# Reading an antibody interface on ribosomal protein L30, edit by edit

The target is the bacterial 50S ribosomal protein L30, from the Terrabacteria group.

Target sequence: MKLKITLIKSLISCRQNQIRTAYSLGLKKINNQVIKDDVPAIHGMIKTISHLVVVQKVCDTKEEA

Starting antibody, heavy chain then light chain, each numbered sequentially: VH: QVQLVESGPGLVQPSQSLSITCTVSGFSLTRYRVHWVRQSPGKGLEWLGVIYSKGEKFYNAAFISRLSITKDNSKSQVFFKMNSLQPNDTAVYYCDRTTRRKKATSYWGQGTLVTVSA VL: DVLMTQSPLSLPVSLGDQASISCRSSQTLVDEDGDTYLEWYLQKPGQSPKLLIYKVSNRLYGVPDRFSGSGSGTDFTLKISRVEAEDLGVYYCFQAFVIPITFGGGTKLEIK

Predicted starting complex, target first:
């Protein structure tokens, strides 16, 4: 299972750790989208910026036979 | 040849549980995921959930409180159980093997009609 | 959940006509590799849905070339260049990118 993470609010005026977390995920501008593995490290990053993003579960076709 | 066949009770009383068995042939459940979908006149097609080849399961949030999908790889059977049925759960229930990695392939059972009496 | 909107709901045609069916999604369906997970299925009376087109425009093996899919973003179209009797039934678009998988309401292709 993978996660689609979309930045829906500006990083302007966010705390530095929140900006750093968004950048480490590859999110810089509103409407930027990234797809990440559903692992604990990613969940922790999402928790840090949960108010700035929308998260959707993505069908992982790359693990199909 | 790949085949899926749903076997269910036909008629269910309100508030009772529904159990459907999907029996597969022509492929191994250790290599392919199986989806469950239902179709009703009022709601059309609704995806219910999936069980992956390694046994991981994902459910539609609308059904997660009353839905359980399990399987027995050695018997080539996938089991669908849904609790607390009501008349609006009347539908044709399908299992399908659909893969989408590079090319798509899609095999559906014939479906089994489940009627919940009013 | 991704809303899938089909139009028209009913499409009466004469044999040999061109038919065009529209599907819109409430969001894009594109993965990290650029693949768009939009599918078209045909359901004939008394049968389960059958896959025709995957990833917008790719015909499944055995599907006649009179079927063509197109679209991008959130707007998608299925065209049938010359309708034959075997093409009659209900067409559905599916999105299979995010869970839950969601479906259009269907378009019934029927004889005038």
């Amino acid at each position: 299972m993978k996660l689609k993470i979309t930045l829906i609010k500006s990083l302007i005026s966010c705390r530095q750790n929140q900006i750093r977390t968004a950048y480490s995920l590859g999110l810089k501008k509103i409407n930027n989208q990234v797809i990440k593995d559903d692992v604990p490290a990613i969940h922790g990053m999402i928790k840090t910026i949960s108010h700035l993003v929308v998260v959707q579960k993505v069908c992982d076709t790359k693990e199909e036979a | 040849q790949v085949q899926l066949v749903e076997s269910g009770p036909g008629l269910v009383q309100p508030s009772q549980s529904l159990s459907i068995t999907c029996t597969v042939s022509g492929f191994s459940l250790t290599r392919y995921r199986v989806h469950w979908v239902r179709q009703s006149p009022g709601k059309g097609l609704e995806w219910l959930g999936v069980i992956y080849s390694k046994g991981e399961k994902f459910y539609n949030a609308a059904f997660i409180s009353r839905l359980s999908i399990t399987k027995d790889n050695s018997k080539s059977q996938v089991f669908f159980k849904m609790n607390s049925l009501q008349p609006n759960d009347t539908a044709v229930y399908y299992c399908d093997r659909t893969t989408r990695r590079k090319k798509a392939t899609s095999y559906w059972g014939q479906g089994t009609l489940v009627t919940v009496s009013a | 959940d991704v809303l899938m909107t089909q139009s028209p709901l009913s499409l009466p045609v004469s044999l040999g006509d061109q038919a065009s069916i529209s599907c819109r999604s409430s969001q894009t369906l594109v993965d990290e590799d650029g693949d768009t997970y939009l599918e078209w299925y045909l359901q004939k009376p008394g049968q389960s849905p059958k896959l025709l087109i995957y990833k917008v425009s790719n015909r499944l093996y055995g599907v006649p070339d009179r079927f063509s899919g197109s679209g991008s973003g959130t707007d998608f179209t299925l065209k049938i260049s010359r309708v034959e009797a075997e093409d009659l039934g209900v067409y559905y678009c599916f999105q299979a990118f995010v869970i839950p998988i969601t479906f259009g309401g269907g378009t019934k292709l029927e004889i005038k």

Every structure and every binding outcome below is computed, not measured in a lab.

## 1. Heavy-chain F58D, light-chain F97L

How would you classify the effect of heavy-chain F58D (CDR-H2) plus light-chain F97L (CDR-L3) on interface affinity: enhancing, neutral or detrimental? Enhancing, by prediction, and plainly so; this design becomes the incumbent. Heavy-chain Phe58 packed on the target's Met1, while Asp58 forms a salt bridge with the target's Lys57. Light-chain Phe97 packed on Lys4, Ile35 and Val58; Leu97 keeps only Ile35, plus its backbone pairing with Cys59. The new charge pair probably helps, but the two edits came together, so neither earns sole credit.

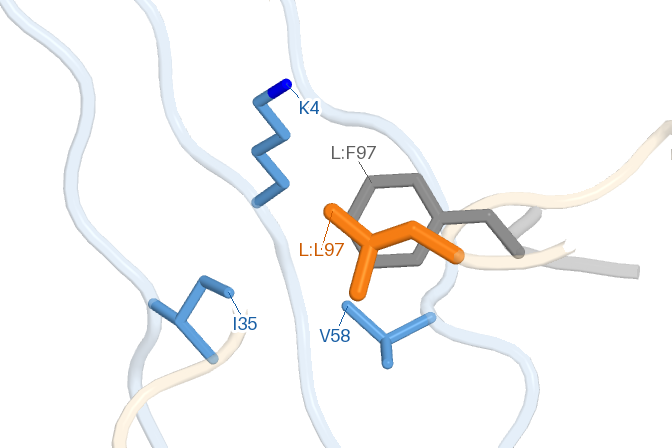
Light-chain F97L beside target residues Lys4, Ile35 and Val58, with the old side chain in gray, the new one in orange and the target in blue. In every panel, a dashed line is a polar contact in that particular model; the text counts only contacts that most of the models share.

## 2. Heavy-chain S53R and K54Y, light-chain E32D

Would heavy-chain S53R and K54Y (both CDR-H2) with light-chain E32D (CDR-L1) be considered an affinity-maturing change? No, predicted affinity stays flat, and the incumbent stays. Heavy-chain Arg53 gains a side-chain hydrogen bond to the backbone of the target's Glu63, which Ser53 hardly met. Tyr54 finds no steady partner. Light-chain Asp32 keeps the salt bridge Glu32 made with Lys2, as expected when one acid replaces another, and now packs on Ile35. The contacts don't say why the gains fail to add up to more.

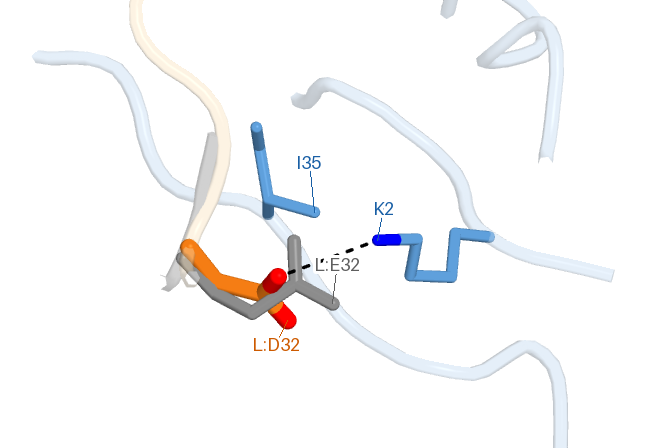
Light-chain E32D beside target residues Lys2 and Ile35.

## 3. Heavy-chain R101E

Would heavy-chain R101E, in CDR-H3, disrupt binding to the target? Yes, binding is predicted to weaken, and the edit is dropped. Arg101's side chain bonded to the backbone of the target's Lys62, and its own backbone bonded to Glu64. Glu101 bonds to the backbone of Glu63 instead, while neighboring heavy-chain Thr99 and Arg100 lose their contacts with Glu64. The likely problem is charge: this edit puts an acid beside the target's own acids, Glu63 and Glu64.

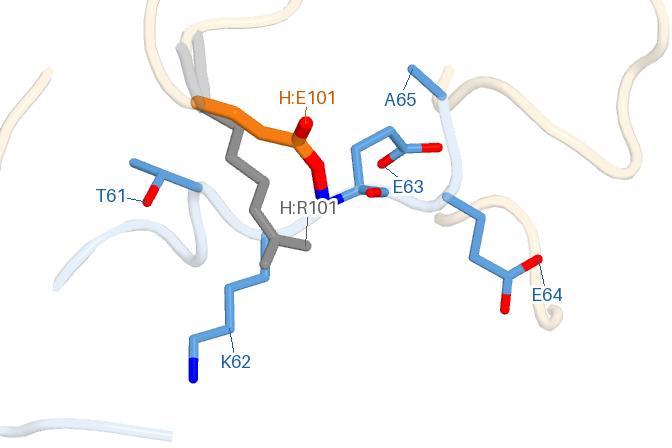
Heavy-chain R101E beside target residues Thr61, Lys62, Glu63, Glu64 and Ala65.

## 4. Heavy-chain T99V, light-chain I101Q

Classify the effect of heavy-chain T99V (CDR-H3) with light-chain I101Q (CDR-L3) on affinity: enhancing, neutral or detrimental? Neutral, according to the prediction, so the incumbent holds. Heavy-chain Thr99 packed on the target's Glu64, which Val99 scarcely reaches. Light-chain Gln101 packs on Cys59, where Ile101 made little contact. Elsewhere, light-chain Asp33 gains a salt bridge with Lys62, while heavy-chain Asp58 loses its packing on Lys57. The gains and losses may simply offset each other.

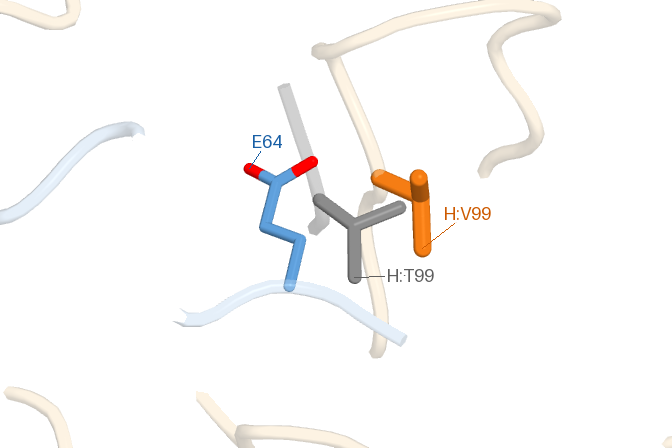
Heavy-chain T99V beside target residue Glu64.

## 5. Heavy-chain R33G, light-chain E32D and I101Q

Would heavy-chain R33G (CDR-H1) with light-chain E32D (CDR-L1) and I101Q (CDR-L3) count as affinity-maturing? Yes, it is predicted to mature affinity, and it becomes the new incumbent. Heavy-chain Arg33 made a salt bridge with the target's Glu64 and a side-chain bond to the backbone of Asp60. Gly33 offers only a backbone hydrogen bond to Glu63, but heavy-chain Tyr52 now bonds to the backbone of Asp60. Perhaps the smaller residue leaves Tyr52 more room. On the light chain, Asp32 keeps the salt bridge with Lys2 and Gln101 packs on Cys59. The three edits aren't separated here.

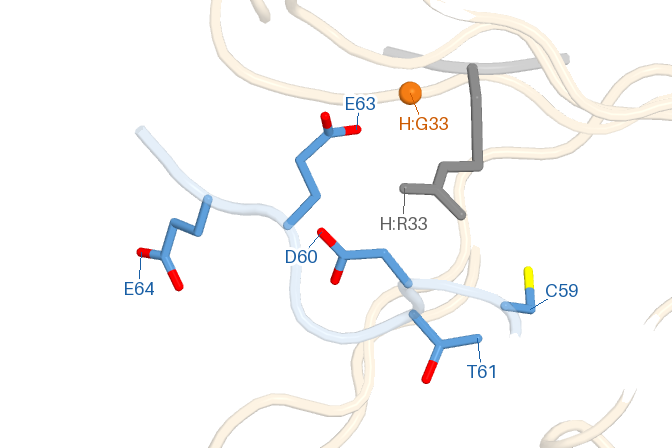
Heavy-chain R33G beside target residues Cys59, Asp60, Thr61, Glu63 and Glu64.

## 6. Heavy-chain Y52M

Would heavy-chain Y52M, in CDR-H2, disrupt binding to the target? Yes, the model expects weaker binding, and the incumbent stays. Tyr52 packed on the target's Asp60 and Glu63 and bonded to the backbone of Asp60. Met52 only grazes Glu63. The likely reason is polarity: methionine has no hydroxyl group to replace the one tyrosine brings to this polar stretch.

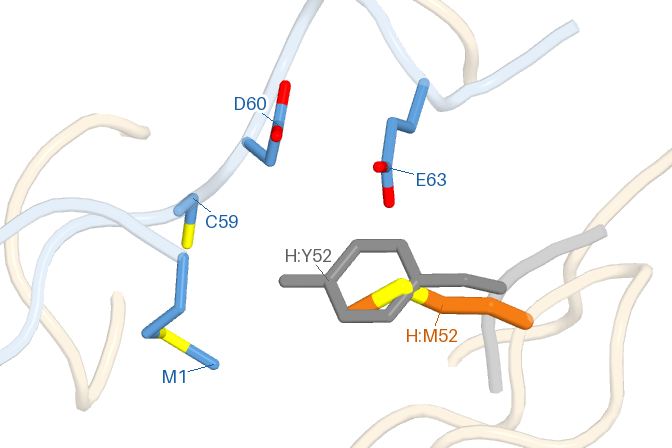
Heavy-chain Y52M beside target residues Met1, Cys59, Asp60 and Glu63.

## 7. Heavy-chain T99E

How would you classify heavy-chain T99E, in CDR-H3: enhancing, neutral or detrimental to affinity? Detrimental, by prediction, so the edit goes no further. Thr99 lightly touched the target's Thr61 and Glu63; Glu99 makes only slight contact with Ala65. Light-chain Asp31 also loses its salt bridge with Lys62. As with R101E, a new acid near the target's glutamates is probably unwelcome.

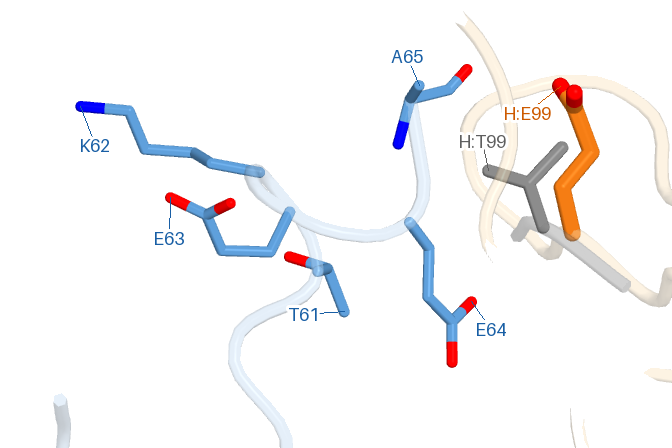
Heavy-chain T99E beside target residues Thr61, Lys62, Glu63, Glu64 and Ala65.

## 8. Heavy-chain R100N, light-chain D32V and Q101M

Would heavy-chain R100N (CDR-H3) with light-chain D32V (CDR-L1) and Q101M (CDR-L3) be an affinity-maturing change? No, it is predicted to erode affinity severely, and the incumbent remains. Heavy-chain Arg100 paired backbone to backbone with the target's Thr61, light-chain Asp32 held a salt bridge with Lys2, and light-chain Gln101 packed on Cys59. The model can't place the edited design reliably, so there are no new contacts to read. Uncharged valine can't form the salt bridge with Lys2, which may contribute, but the edits can't be told apart.

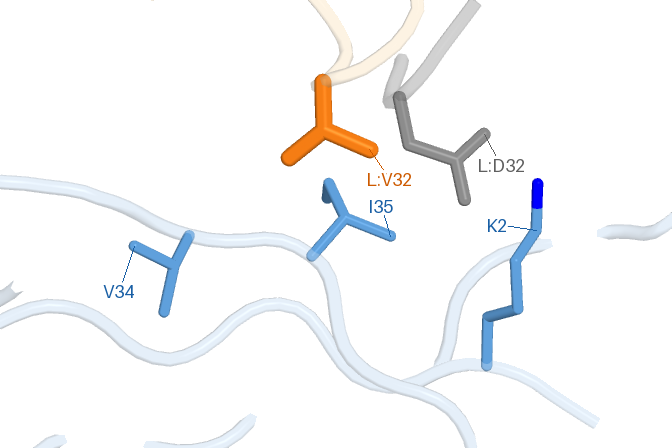
Light-chain D32V, laid onto the earlier design's pose, beside target residues Lys2, Val34 and Ile35.

## 9. Heavy-chain G33R

Would heavy-chain G33R, which restores the starting residue in CDR-H1, disrupt binding? Yes, binding is predicted to suffer, and glycine stays. Arg33 does gain a salt bridge with the target's Glu63 and side-chain bonds to the backbones of Asp60 and Lys62. Yet heavy-chain Tyr32 loses its packing on Glu64, and Tyr52 its packing on Glu63. The larger side chain probably costs its neighbors more than it gains. With only this position changed, the result supports glycine's share in design 5.

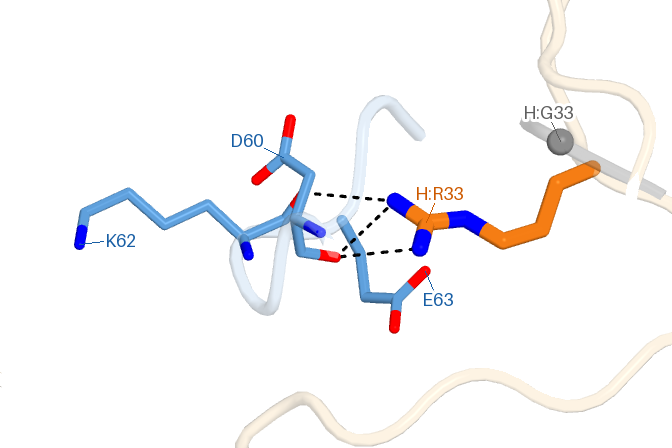
Heavy-chain G33R beside target residues Asp60, Lys62 and Glu63.

## 10. Heavy-chain R31G and R100S, light-chain D31P

Classify heavy-chain R31G (CDR-H1) and R100S (CDR-H3) with light-chain D31P (CDR-L1): enhancing, neutral or detrimental? Detrimental, the prediction says, and the incumbent stands. Heavy-chain Arg31 packed on the target's Ala65 and Arg100 on Thr61, each with a backbone pairing; their replacements scarcely make contact. Light-chain Asp31 had salt bridges with Lys2 and Lys62, which uncharged proline can't make. That lost charge may matter, though the three edits share the blame.

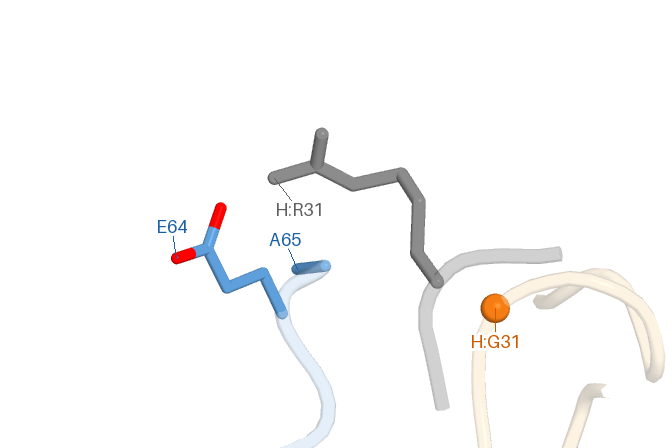
Heavy-chain R31G beside target residues Glu64 and Ala65.

## 11. Heavy-chain G33S and Y52S

Would heavy-chain G33S (CDR-H1) with Y52S (CDR-H2) be considered affinity-maturing? No, it is predicted to erode affinity, so neither edit is kept. Ser33 still hydrogen-bonds to the target's Glu63, but Ser52 loses Tyr52's bond to the backbone of Asp60 and barely meets Glu63. Serine is probably too small to replace tyrosine's packing, although the pair doesn't isolate that effect.

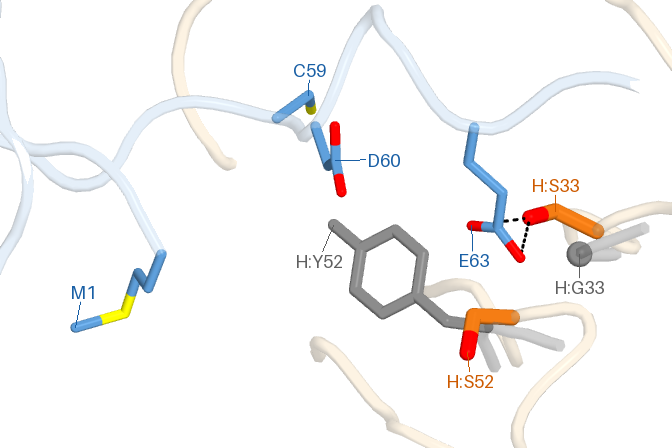
Heavy-chain G33S and Y52S beside target residues Met1, Cys59, Asp60 and Glu63.

## 12. Light-chain L29D

Would light-chain L29D, in CDR-L1, disrupt binding to the target? Yes, predicted binding weakens, and the incumbent is unchanged. Both Leu29 and Asp29 only brush the target's Lys4. Light-chain Asp32 even gains a salt bridge with Lys62, while heavy-chain Gly33 and Arg100 lose backbone bonds to Glu63 and Thr61. An acid near a lysine sounds favorable, and the contacts at this position don't explain why it isn't.

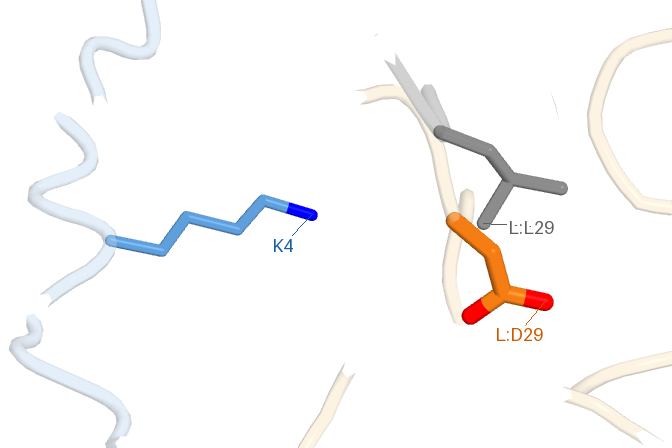
Light-chain L29D beside target residue Lys4.

## 13. Light-chain V98P

How would you classify light-chain V98P, in CDR-L3: enhancing, neutral or detrimental? Detrimental, and by a large predicted margin; the edit is discarded. Val98 packs on the target's Gln56, between two residues that pair with the target through their backbones. The model finds no dependable placement for the proline version. Proline's rigidity may not suit this stretch, but that is only an inference.

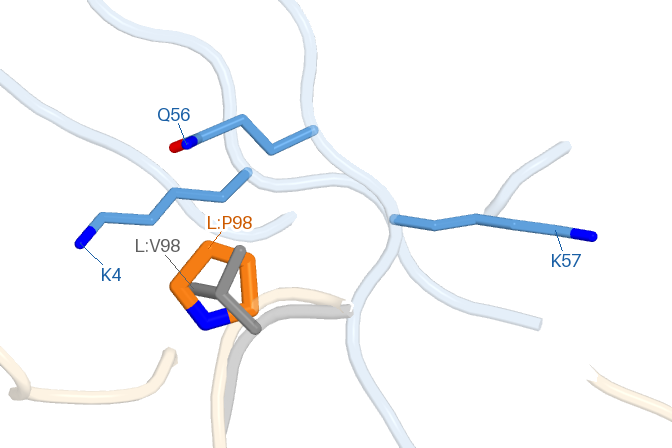
Light-chain V98P, laid onto the earlier design's pose, beside target residues Lys4, Gln56 and Lys57.

## 14. Heavy-chain T99V

Would heavy-chain T99V, in CDR-H3 and now on its own, be an affinity-maturing change? Yes, it is predicted to mature affinity, and this design becomes the incumbent. Val99 itself touches the target as lightly as Thr99 did. The gains are next door: heavy-chain Arg100 adds a hydrogen bond to Thr61, and Arg101's side chain bonds to the backbones of Lys62 and Glu63. Some packing by heavy-chain Arg31 and Tyr32 disappears. Why valine prompts this shift isn't clear from the contacts.

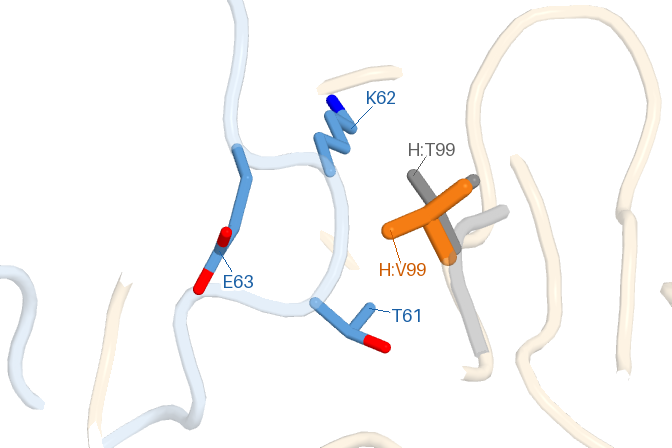
Heavy-chain T99V beside target residues Thr61, Lys62 and Glu63.

## 15. Heavy-chain T98H and R100H, light-chain Q101L

Would heavy-chain T98H and R100H (both CDR-H3) with light-chain Q101L (CDR-L3) disrupt binding? No, predicted binding looks undisturbed, but with no gain the incumbent stays. His98 touches the target's Thr61 as faintly as Thr98 did. His100 keeps the backbone pairing and packing on Thr61 but loses one hydrogen bond. Light-chain Leu101 still packs on Cys59. The surviving contacts probably explain the level result.

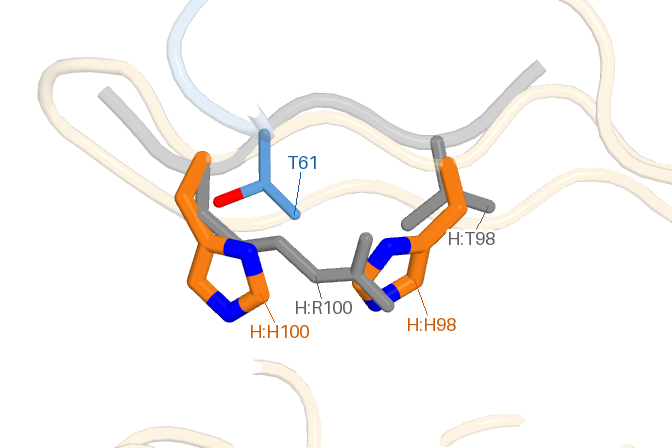
Heavy-chain T98H and R100H beside target residue Thr61.

## 16. Heavy-chain G33F

Classify heavy-chain G33F, in CDR-H1: enhancing, neutral or detrimental to affinity? Detrimental, with a large predicted loss, and glycine remains. Phe33 packs on the target's Asp60, Lys62 and Glu63, but heavy-chain Tyr52 loses its bond to the backbone of Asp60, and Arg100 its backbone pairing with Thr61. Bulk is the likely culprit, as with arginine here.

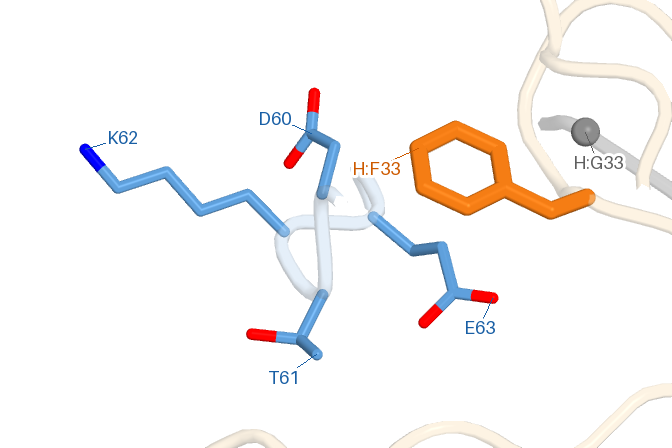
Heavy-chain G33F beside target residues Asp60, Thr61, Lys62 and Glu63.

## 17. Heavy-chain D58L, light-chain D33G and V98T

Would heavy-chain D58L (CDR-H2) with light-chain D33G (CDR-L1) and V98T (CDR-L3) be considered affinity-maturing? No, it is predicted to erode affinity badly, and the incumbent stands. Heavy-chain Asp58 and light-chain Asp33 held salt bridges with the target's Lys57 and Lys62, and light-chain Val98 packed on Lys4 and Gln56. The edited design has no trustworthy placement. Losing two acids that face lysines is a plausible cause, but the edits can't be separated.

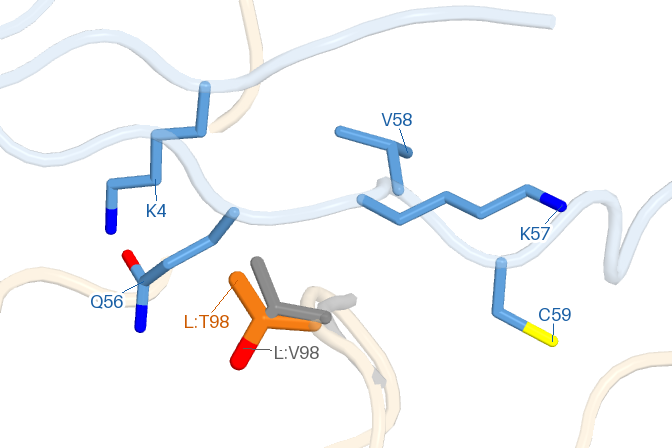
Light-chain V98T, laid onto the earlier design's pose, beside target residues Lys4, Gln56, Lys57, Val58 and Cys59.

## The overall best, and what this target wants

The best design overall is number 14, predicted to bind far better than the start. It carries heavy-chain R33G, F58D and T99V, and light-chain E32D, F97L and I101Q.

Final sequence, heavy chain then light chain: VH: QVQLVESGPGLVQPSQSLSITCTVSGFSLTRYGVHWVRQSPGKGLEWLGVIYSKGEKDYNAAFISRLSITKDNSKSQVFFKMNSLQPNDTAVYYCDRTVRRKKATSYWGQGTLVTVSA VL: DVLMTQSPLSLPVSLGDQASISCRSSQTLVDDDGDTYLEWYLQKPGQSPKLLIYKVSNRLYGVPDRFSGSGSGTDFTLKISRVEAEDLGVYYCFQALVIPQTFGGGTKLEIK

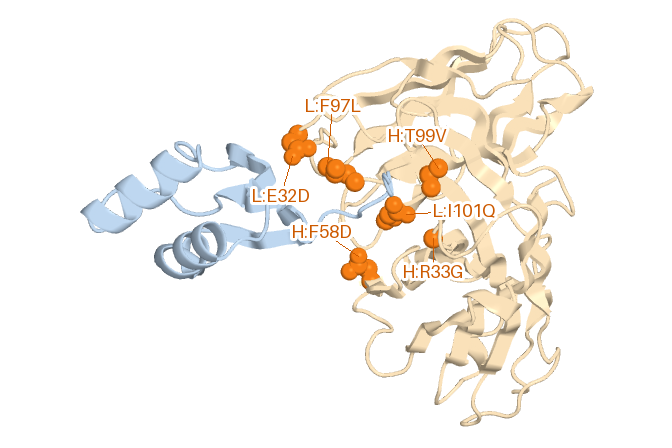
The whole final complex, with the target in pale blue, the binder in pale orange and the side chains that differ from the start as orange spheres.

The predictions favor acids facing the target's lysines: light-chain Asp31, Asp32 and Asp33 toward Lys2 and Lys62, and heavy-chain Asp58 toward Lys57. Every design that removed one of them fared worse, though always alongside other edits. Glutamate also serves at light-chain 32.

Near the target's Glu63 and Glu64, the preference reverses. Heavy-chain 101 favors arginine over glutamate, and heavy-chain 99 favors uncharged valine, at least in the later background. Heavy-chain 33 favors glycine, since larger residues lost ground, and heavy-chain 52 favors tyrosine, which both packs and hydrogen-bonds.

In CDR-L3, light-chain Leu97 and Val98 supply modest hydrophobic packing, while residues 97 and 99 pair with the target through their backbones. Proline at 98 is best avoided. Light-chain 101 seems more forgiving, with glutamine and leucine both acceptable.

The broader lesson is that more contacts at one position don't guarantee a better prediction. Arginine and phenylalanine at heavy-chain 33 both touched more of the target and still lost to glycine.